The target is the anti-sigma factor antagonist of Skermania sp. ID1734, or possibly one domain of it.

Target sequence: MTGMERSNEFFDGVGLQDQIRVEVAWRNRSAVISVCGTIDLATATTMEQAINNVLDAAPDAVVIDLSDVDFFASAGMTILVGAQKRLQRSQQLGIVARPITARPLTLVGLADVLPIYPTLAAALKAERDNG

Starting minibinder sequence: SKKKKKKEEIEEEIERLRNELLENMKRFLKKFDKLALKNGLPPFANSDFLEILDDEDEGGGSPILQELKKMFKEYKDKLPKIKERIAEKKEELN

All structures here are models, and every effect on binding is predicted from them rather than measured.

The first mutant changes Asn46 to Glu, in the loop after the binder's first helix, and comes out about level with the starting design in the prediction. Asn46 has no lasting contact with the target in this model, and glutamate only grazes the target's Phe71. Binder Leu22 loses contact with the target's Lys85, and binder Phe44 with its Leu107, at no evident cost. The starting design remains the reference, and a mutation is carried forward only if it improves on the reference.

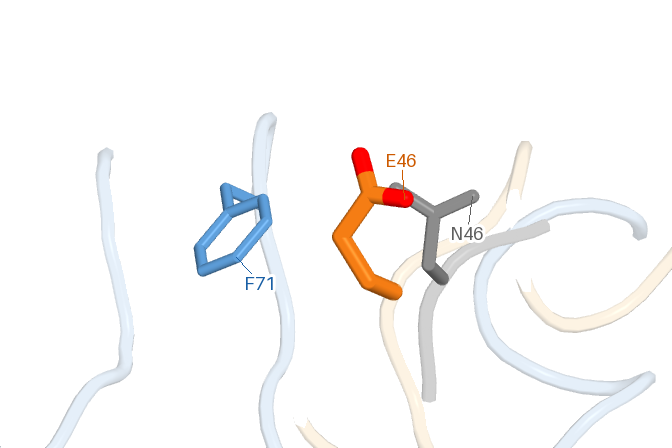
Asn46 to Glu near the target's Phe71, with the old side chain gray, the new one orange and target residues blue. Here and below, any dashes link polar atoms that lie close in one sampled model; only those that persist from model to model count as bonds in the text.

With Leu22 to Trp, in the first helix, computed binding goes down. Leucine lies against the target's Val81, Lys85 and Val113, and tryptophan keeps these partners while adding Leu110. Nearby, however, binder Met25 trades the target's Gly109 for Val81, binder Lys26 leaves Val81, and binder Phe44 leaves Leu107. The large indole ring may crowd its neighbours in a site that leucine already fills well.

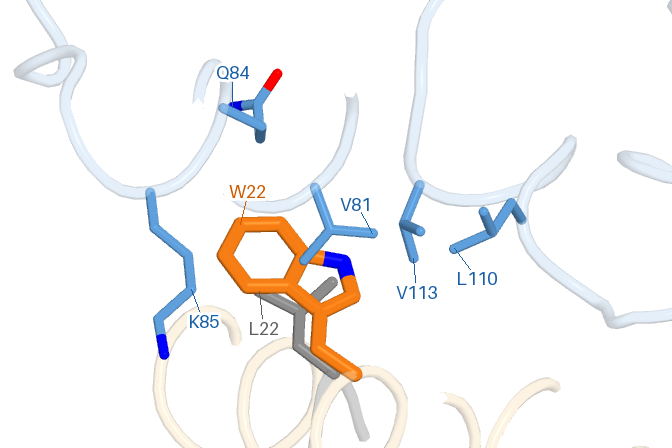
Leu22 to Trp among the target's Val81, Gln84, Lys85, Leu110 and Val113.

Changing Asp55 to Gln, in the loop after the second helix, leaves computed binding about where it was. Neither side chain holds a contact with the target, so the lost charge probably has little bearing on the interface. Binder Ser47 no longer rests against the target's Ile100, without apparent penalty.

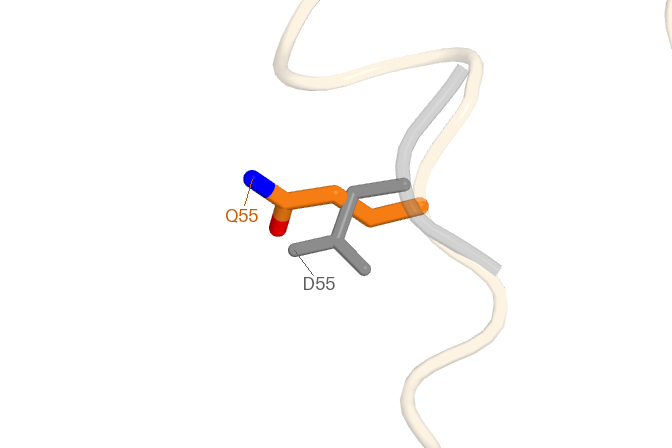
Asp55 to Gln, with no target residue close enough to be shown.

The mutant with Asp54 to Tyr, in the second helix, roughly ties with the reference in the prediction. Aspartate forms a salt bridge with the target's Arg103, whereas the tyrosine ring settles against the target's Leu107. Binder Glu51 takes over the bridge to Arg103, which may be why the acid at position 54 can be spared.

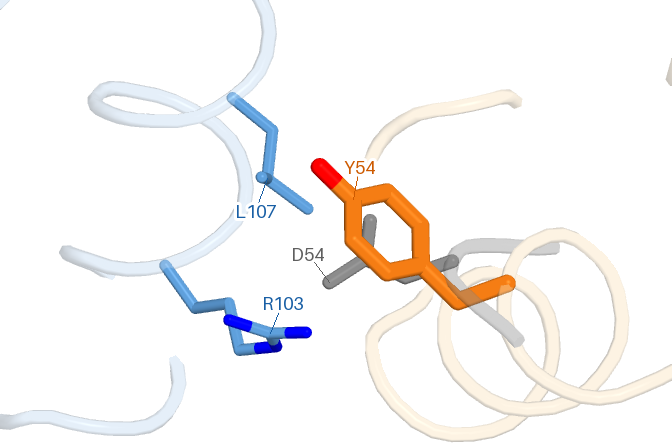
Asp54 to Tyr beside the target's Arg103 and Leu107.

Computed binding hardly moves when the third helix carries Leu79 to Ser. Leucine only brushes the target's Leu107, Val108 and Gly109, and the small, polar serine keeps no regular contact with them. A hydrophobic residue so loosely engaged seems to contribute little.

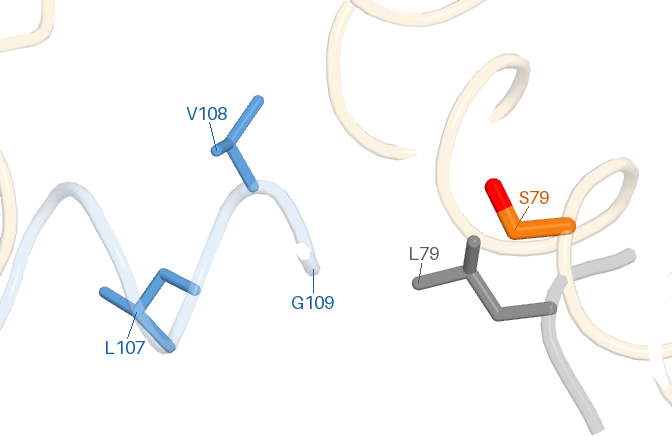
Leu79 to Ser near the target's Leu107, Val108 and Gly109.

Glu15 to Asp, in the first helix, comes out ahead in the prediction. Glutamate makes only glancing contact with Arg89, in a target loop, while aspartate forms a salt bridge with it. The charge is unchanged, so the gain probably comes from geometry: the shorter, less flexible side chain appears to hold its carboxylate where the arginine can meet it. This mutant becomes the reference, and Asp15 is carried forward.

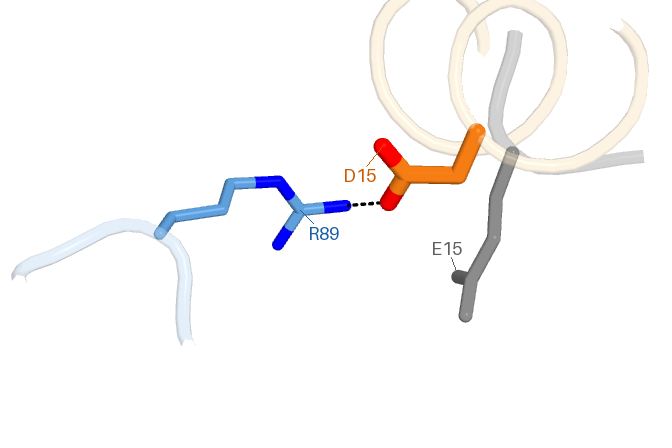
Glu15 to Asp beside the target's Arg89.

One turn along the helix, Arg18 to Thr makes no appreciable difference to computed binding. The long arginine side chain lies against the target's Val113, which threonine scarcely reaches. That contact appears to be dispensable.

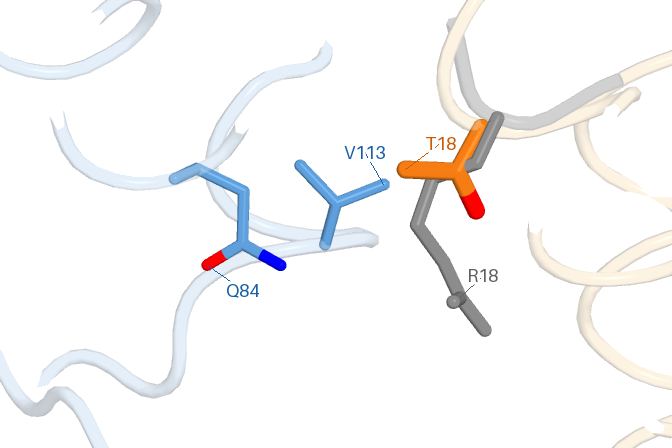
Arg18 to Thr near the target's Gln84 and Val113.

For Lys26 to Arg, also in the first helix, the prediction is essentially unchanged. Lysine touches the target's Thr78 and Val81 and puts a positive charge near its Lys85. Arginine gives up the packing but retains the like charge. Elsewhere, binder Ala45 gains a backbone hydrogen bond to the target's Ser74, binder Leu29 moves off that serine, and binder Glu51 pairs with the target's Arg103. These small gains and losses may offset one another.

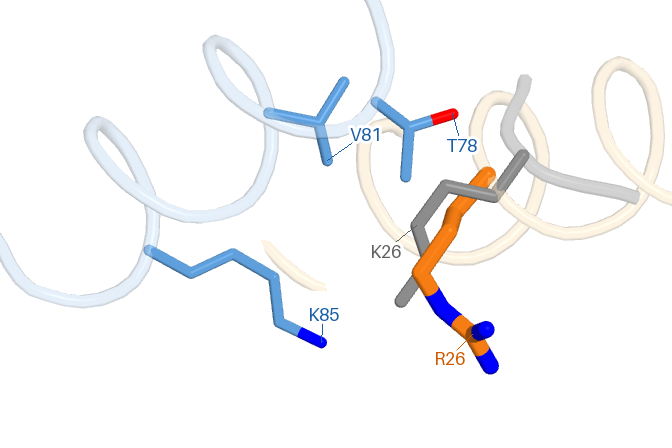
Lys26 to Arg beside the target's Thr78, Val81 and Lys85.

The binder's Phe72 to Leu, in the third helix, also comes out roughly even in the prediction. The ring just skims the target's Leu107 in the reference, and the smaller leucine falls short of it. Binder Leu29 again loses the target's Ser74. An aromatic side chain does not seem necessary at this edge of the interface.

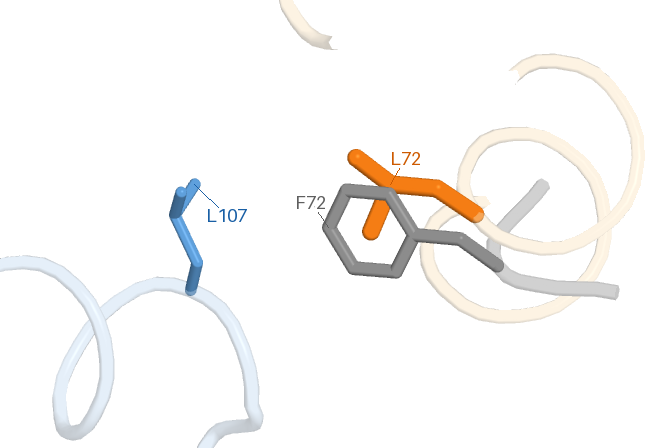
Binder Phe72 to Leu near the target's Leu107.

Leu21 to Ile, in the first helix, comes out behind in the prediction. Isoleucine actually sits more firmly against the target's Val113 than leucine does. Binder Phe44 loses the target's Leu107, but that also happens without penalty in the Glu46 mutant, so the contacts do not explain the decline. One possibility is that a side chain branched at the beta carbon fits this spot in the helix less well.

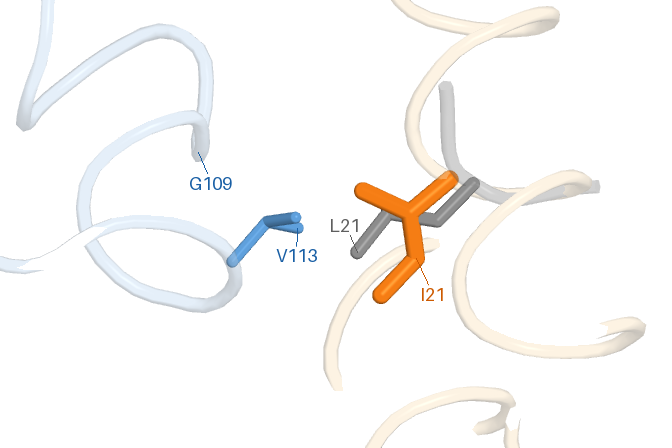
Leu21 to Ile near the target's Gly109 and Val113.

Earlier in the same helix, Glu12 to Thr leaves computed binding much the same. Both residues make only passing contact with the target's Arg89. Unlike Asp15, the glutamate forms no salt bridge with it, so removing this charge probably gives up little.

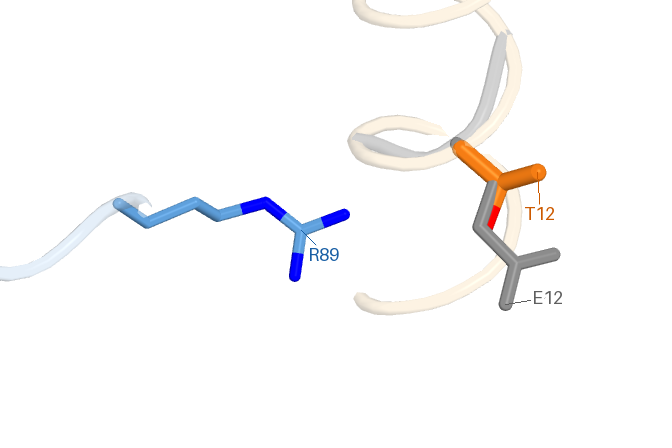
Glu12 to Thr near the target's Arg89.

Computed binding goes down with Asp33 to His, toward the end of the first helix. Aspartate hydrogen bonds to the target's Ser74, while histidine loses that bond and leans on the target's Leu41. The wider interface shifts too. Binder Arg18, Met25 and Lys26 lose the target's Val113, Val108 and Val81, respectively, while binder Asp15, Met25 and Pro43 make new contacts with the target's Arg89, Val113 and Ser74. The small, charged aspartate may anchor the helix in a way that a bulkier, largely neutral ring cannot.

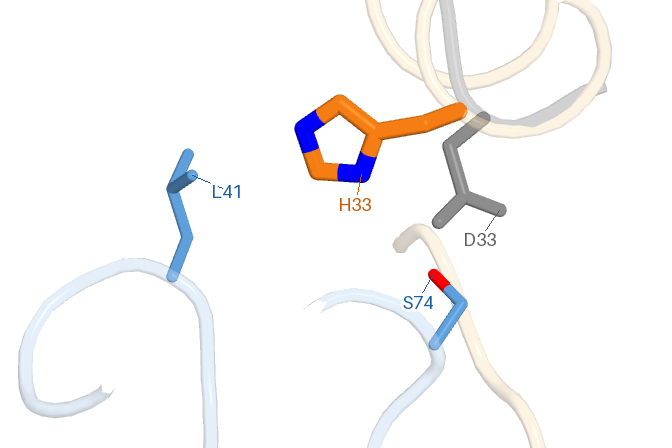
Asp33 to His near the target's Leu41 and Ser74, with the old binder superimposed on the new pose.

Asp54 to Asn stays about level with the reference in the prediction. The neutral amide gives up the salt bridge to the target's Arg103 and only lightly touches that residue and Leu107. As in the Tyr54 mutant, binder Glu51 steps in to pair with the arginine, suggesting that either acid on the second helix can serve.

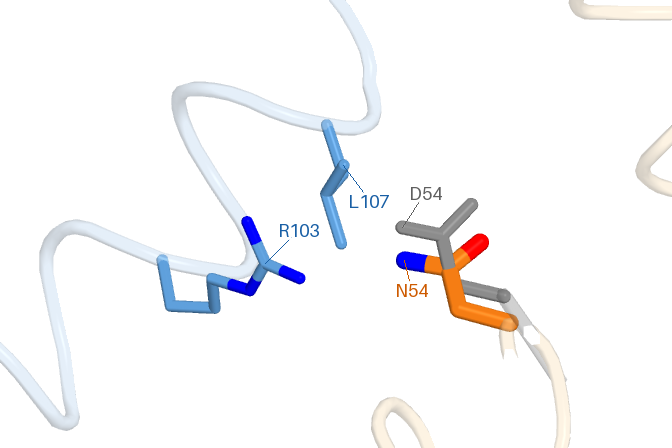
Asp54 to Asn near the target's Arg103 and Leu107, with the old binder superimposed on the new pose.

Nor does computed binding change much with Glu12 to Gln. Glutamine loses even the faint contact that glutamate has with the target's Arg89. Together with the threonine mutant, this suggests that position 12 lies outside the working interface.

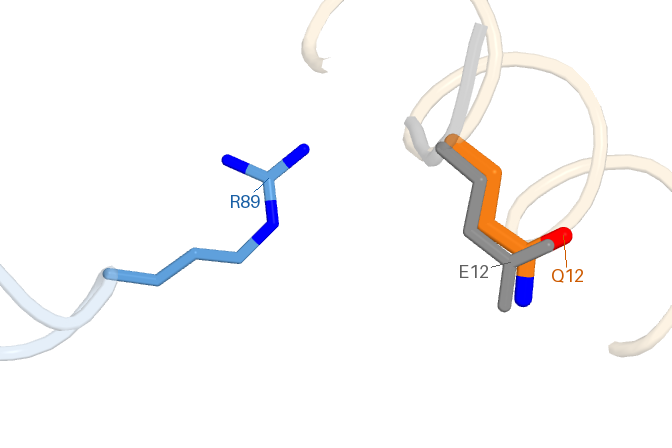
Glu12 to Gln near the target's Arg89.

Asp33 to Asn comes out far behind in the prediction. Asparagine is nearly the same size and still hydrogen bonds to the target's Ser74, so the contacts alone do not account for the drop. What it shares with histidine is the absence of a negative charge. The carboxylate itself may therefore matter, perhaps as a stronger hydrogen bond acceptor, although it remains unclear why the closer mimic fares worse.

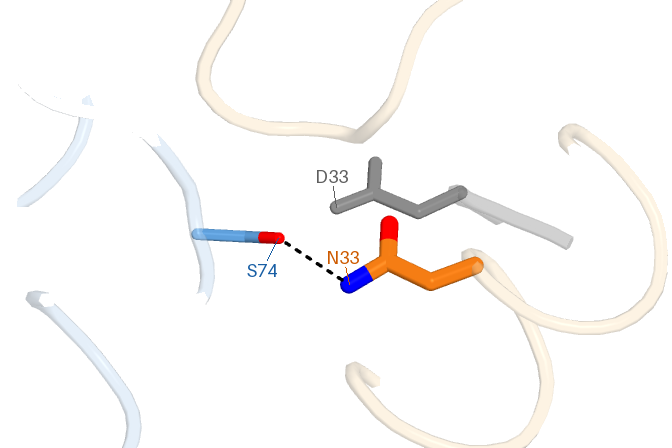
Asp33 to Asn beside the target's Ser74.

With Lys26 to Tyr, computed binding holds roughly steady. Tyrosine removes the like charge near the target's Lys85 and keeps contact with its Thr78, but no longer meets Val81. Binder Arg18 also loses the target's Val113, and binder Leu29 its Ser74. Since lysine, arginine and tyrosine perform alike, neither the charge nor the exact packing at position 26 appears decisive.

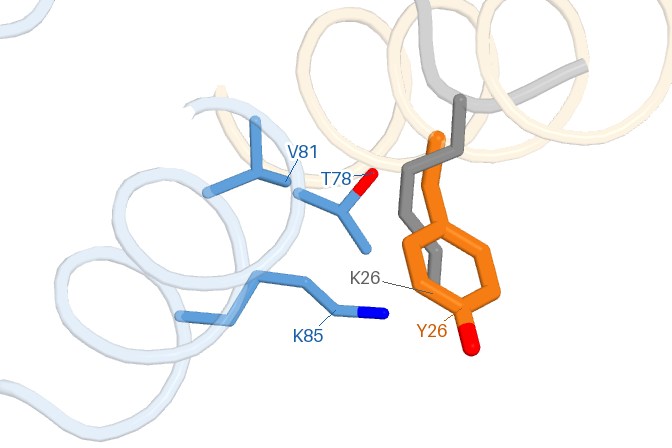
Lys26 to Tyr beside the target's Thr78, Val81 and Lys85.

In the loop after the first helix, Pro43 to Glu makes computed binding go up. Proline has only marginal contact with the target's Phe71, whereas glutamate hydrogen bonds to the backbone of the target's Ser74. A carboxylate is well suited to accepting a bond from a backbone amide, and removing the proline ring may also let the loop settle more comfortably. The mutant, carrying Asp15 and Glu43, becomes the reference.

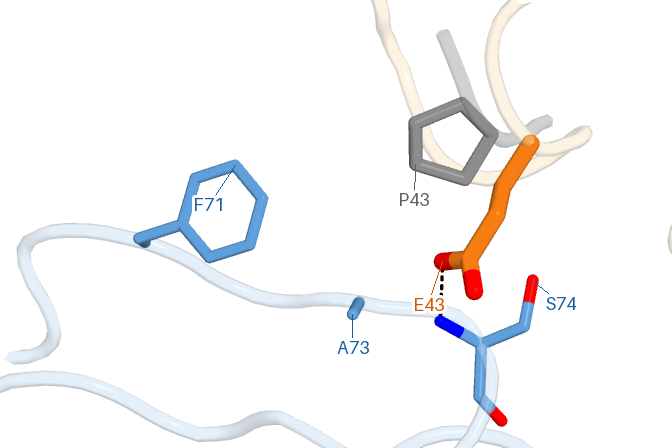
Pro43 to Glu near the target's Phe71, Ala73 and Ser74.

Two residues along that loop, Ala45 to Glu sends computed binding sharply down. The alanine methyl group fits against the target's Ala73. Glutamate loses this contact and lies against the target's Phe71, while binder Arg18 comes away from the target's Val113. The site probably has little room for a long, charged side chain, and the target's nearby Asp70 could add repulsion.

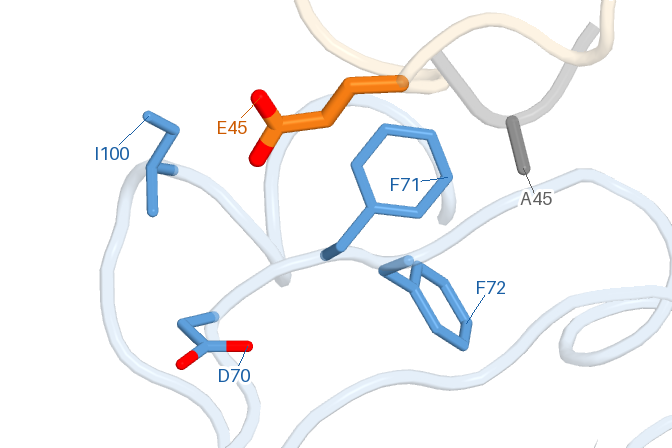
Ala45 to Glu near the target's Asp70, Phe71, Phe72 and Ile100, with the old binder superimposed on the new pose.

The mutant with Met25 to Ile, in the first helix, comes out ahead in the prediction. Methionine lies across the target's Val108, Gly109 and Leu110. Isoleucine keeps Val108 and Leu110 and exchanges the glycine for Val81. Its compact, branched side chain probably fits between these aliphatic residues more snugly than flexible methionine does. This mutant becomes the reference.

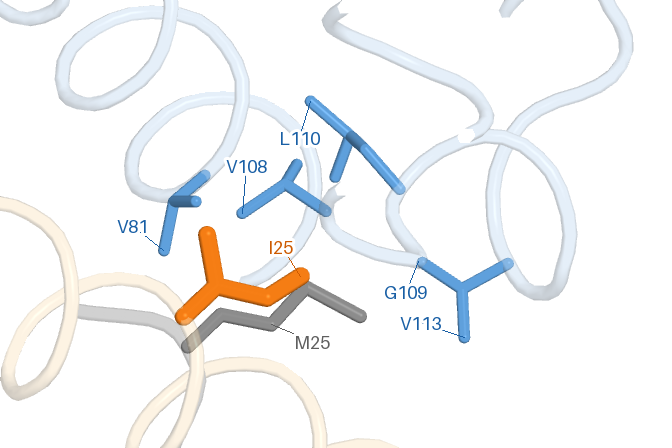
Met25 to Ile among the target's Val81, Val108, Gly109, Leu110 and Val113.

The best design overall thus combines Glu15 to Asp, Pro43 to Glu and Met25 to Ile. It comes out far ahead of the starting design in the prediction, and its interface is modelled with confidence.

Final sequence: SKKKKKKEEIEEEIDRLRNELLENIKRFLKKFDKLALKNGLPEFANSDFLEILDDEDEGGGSPILQELKKMFKEYKDKLPKIKERIAEKKEELN

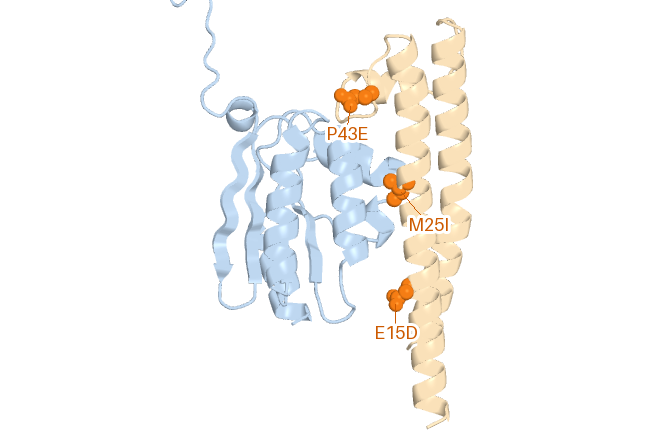
The final complex, with the target pale blue, the binder pale orange and the side chains that differ from the start shown as orange spheres.

The predictions favor a binder that covers the target's hydrophobic surface around Met77, Val81, Val108 and Leu110 with closely fitting side chains. Binder Leu22 and Ile25 do this best among the residues tried, supported by Phe28, Leu29, Phe44 and Tyr75, which were not varied. Around this core, the target's basic residues are met by binder acids: Arg89 by Asp15, Lys85 by Glu23, and Arg103 by Glu51 or Asp54. Binder Lys83 pairs with the target's Asp112.

Near the target's Ser74, the predictions favor aspartate at binder position 33, glutamate over proline at 43 and a small alanine at 45. In the final model, Glu43 rests against the target's Ala73 and the backbone of binder Phe44 bonds to Ser74, so the benefit may lie in how the whole loop sits. Binder Asn46 is also well engaged by then, hydrogen bonding to the target's Phe72 and Thr101, so its early tolerance of mutation may no longer hold.

Binder positions 12, 18, 26, 54, 55, 72 and 79 accept the replacements tried with little predicted effect. The changes to avoid are those that bring computed binding down: tryptophan's bulk at 22, isoleucine at 21 and, above all, glutamate at 45 or loss of the carboxylate at 33.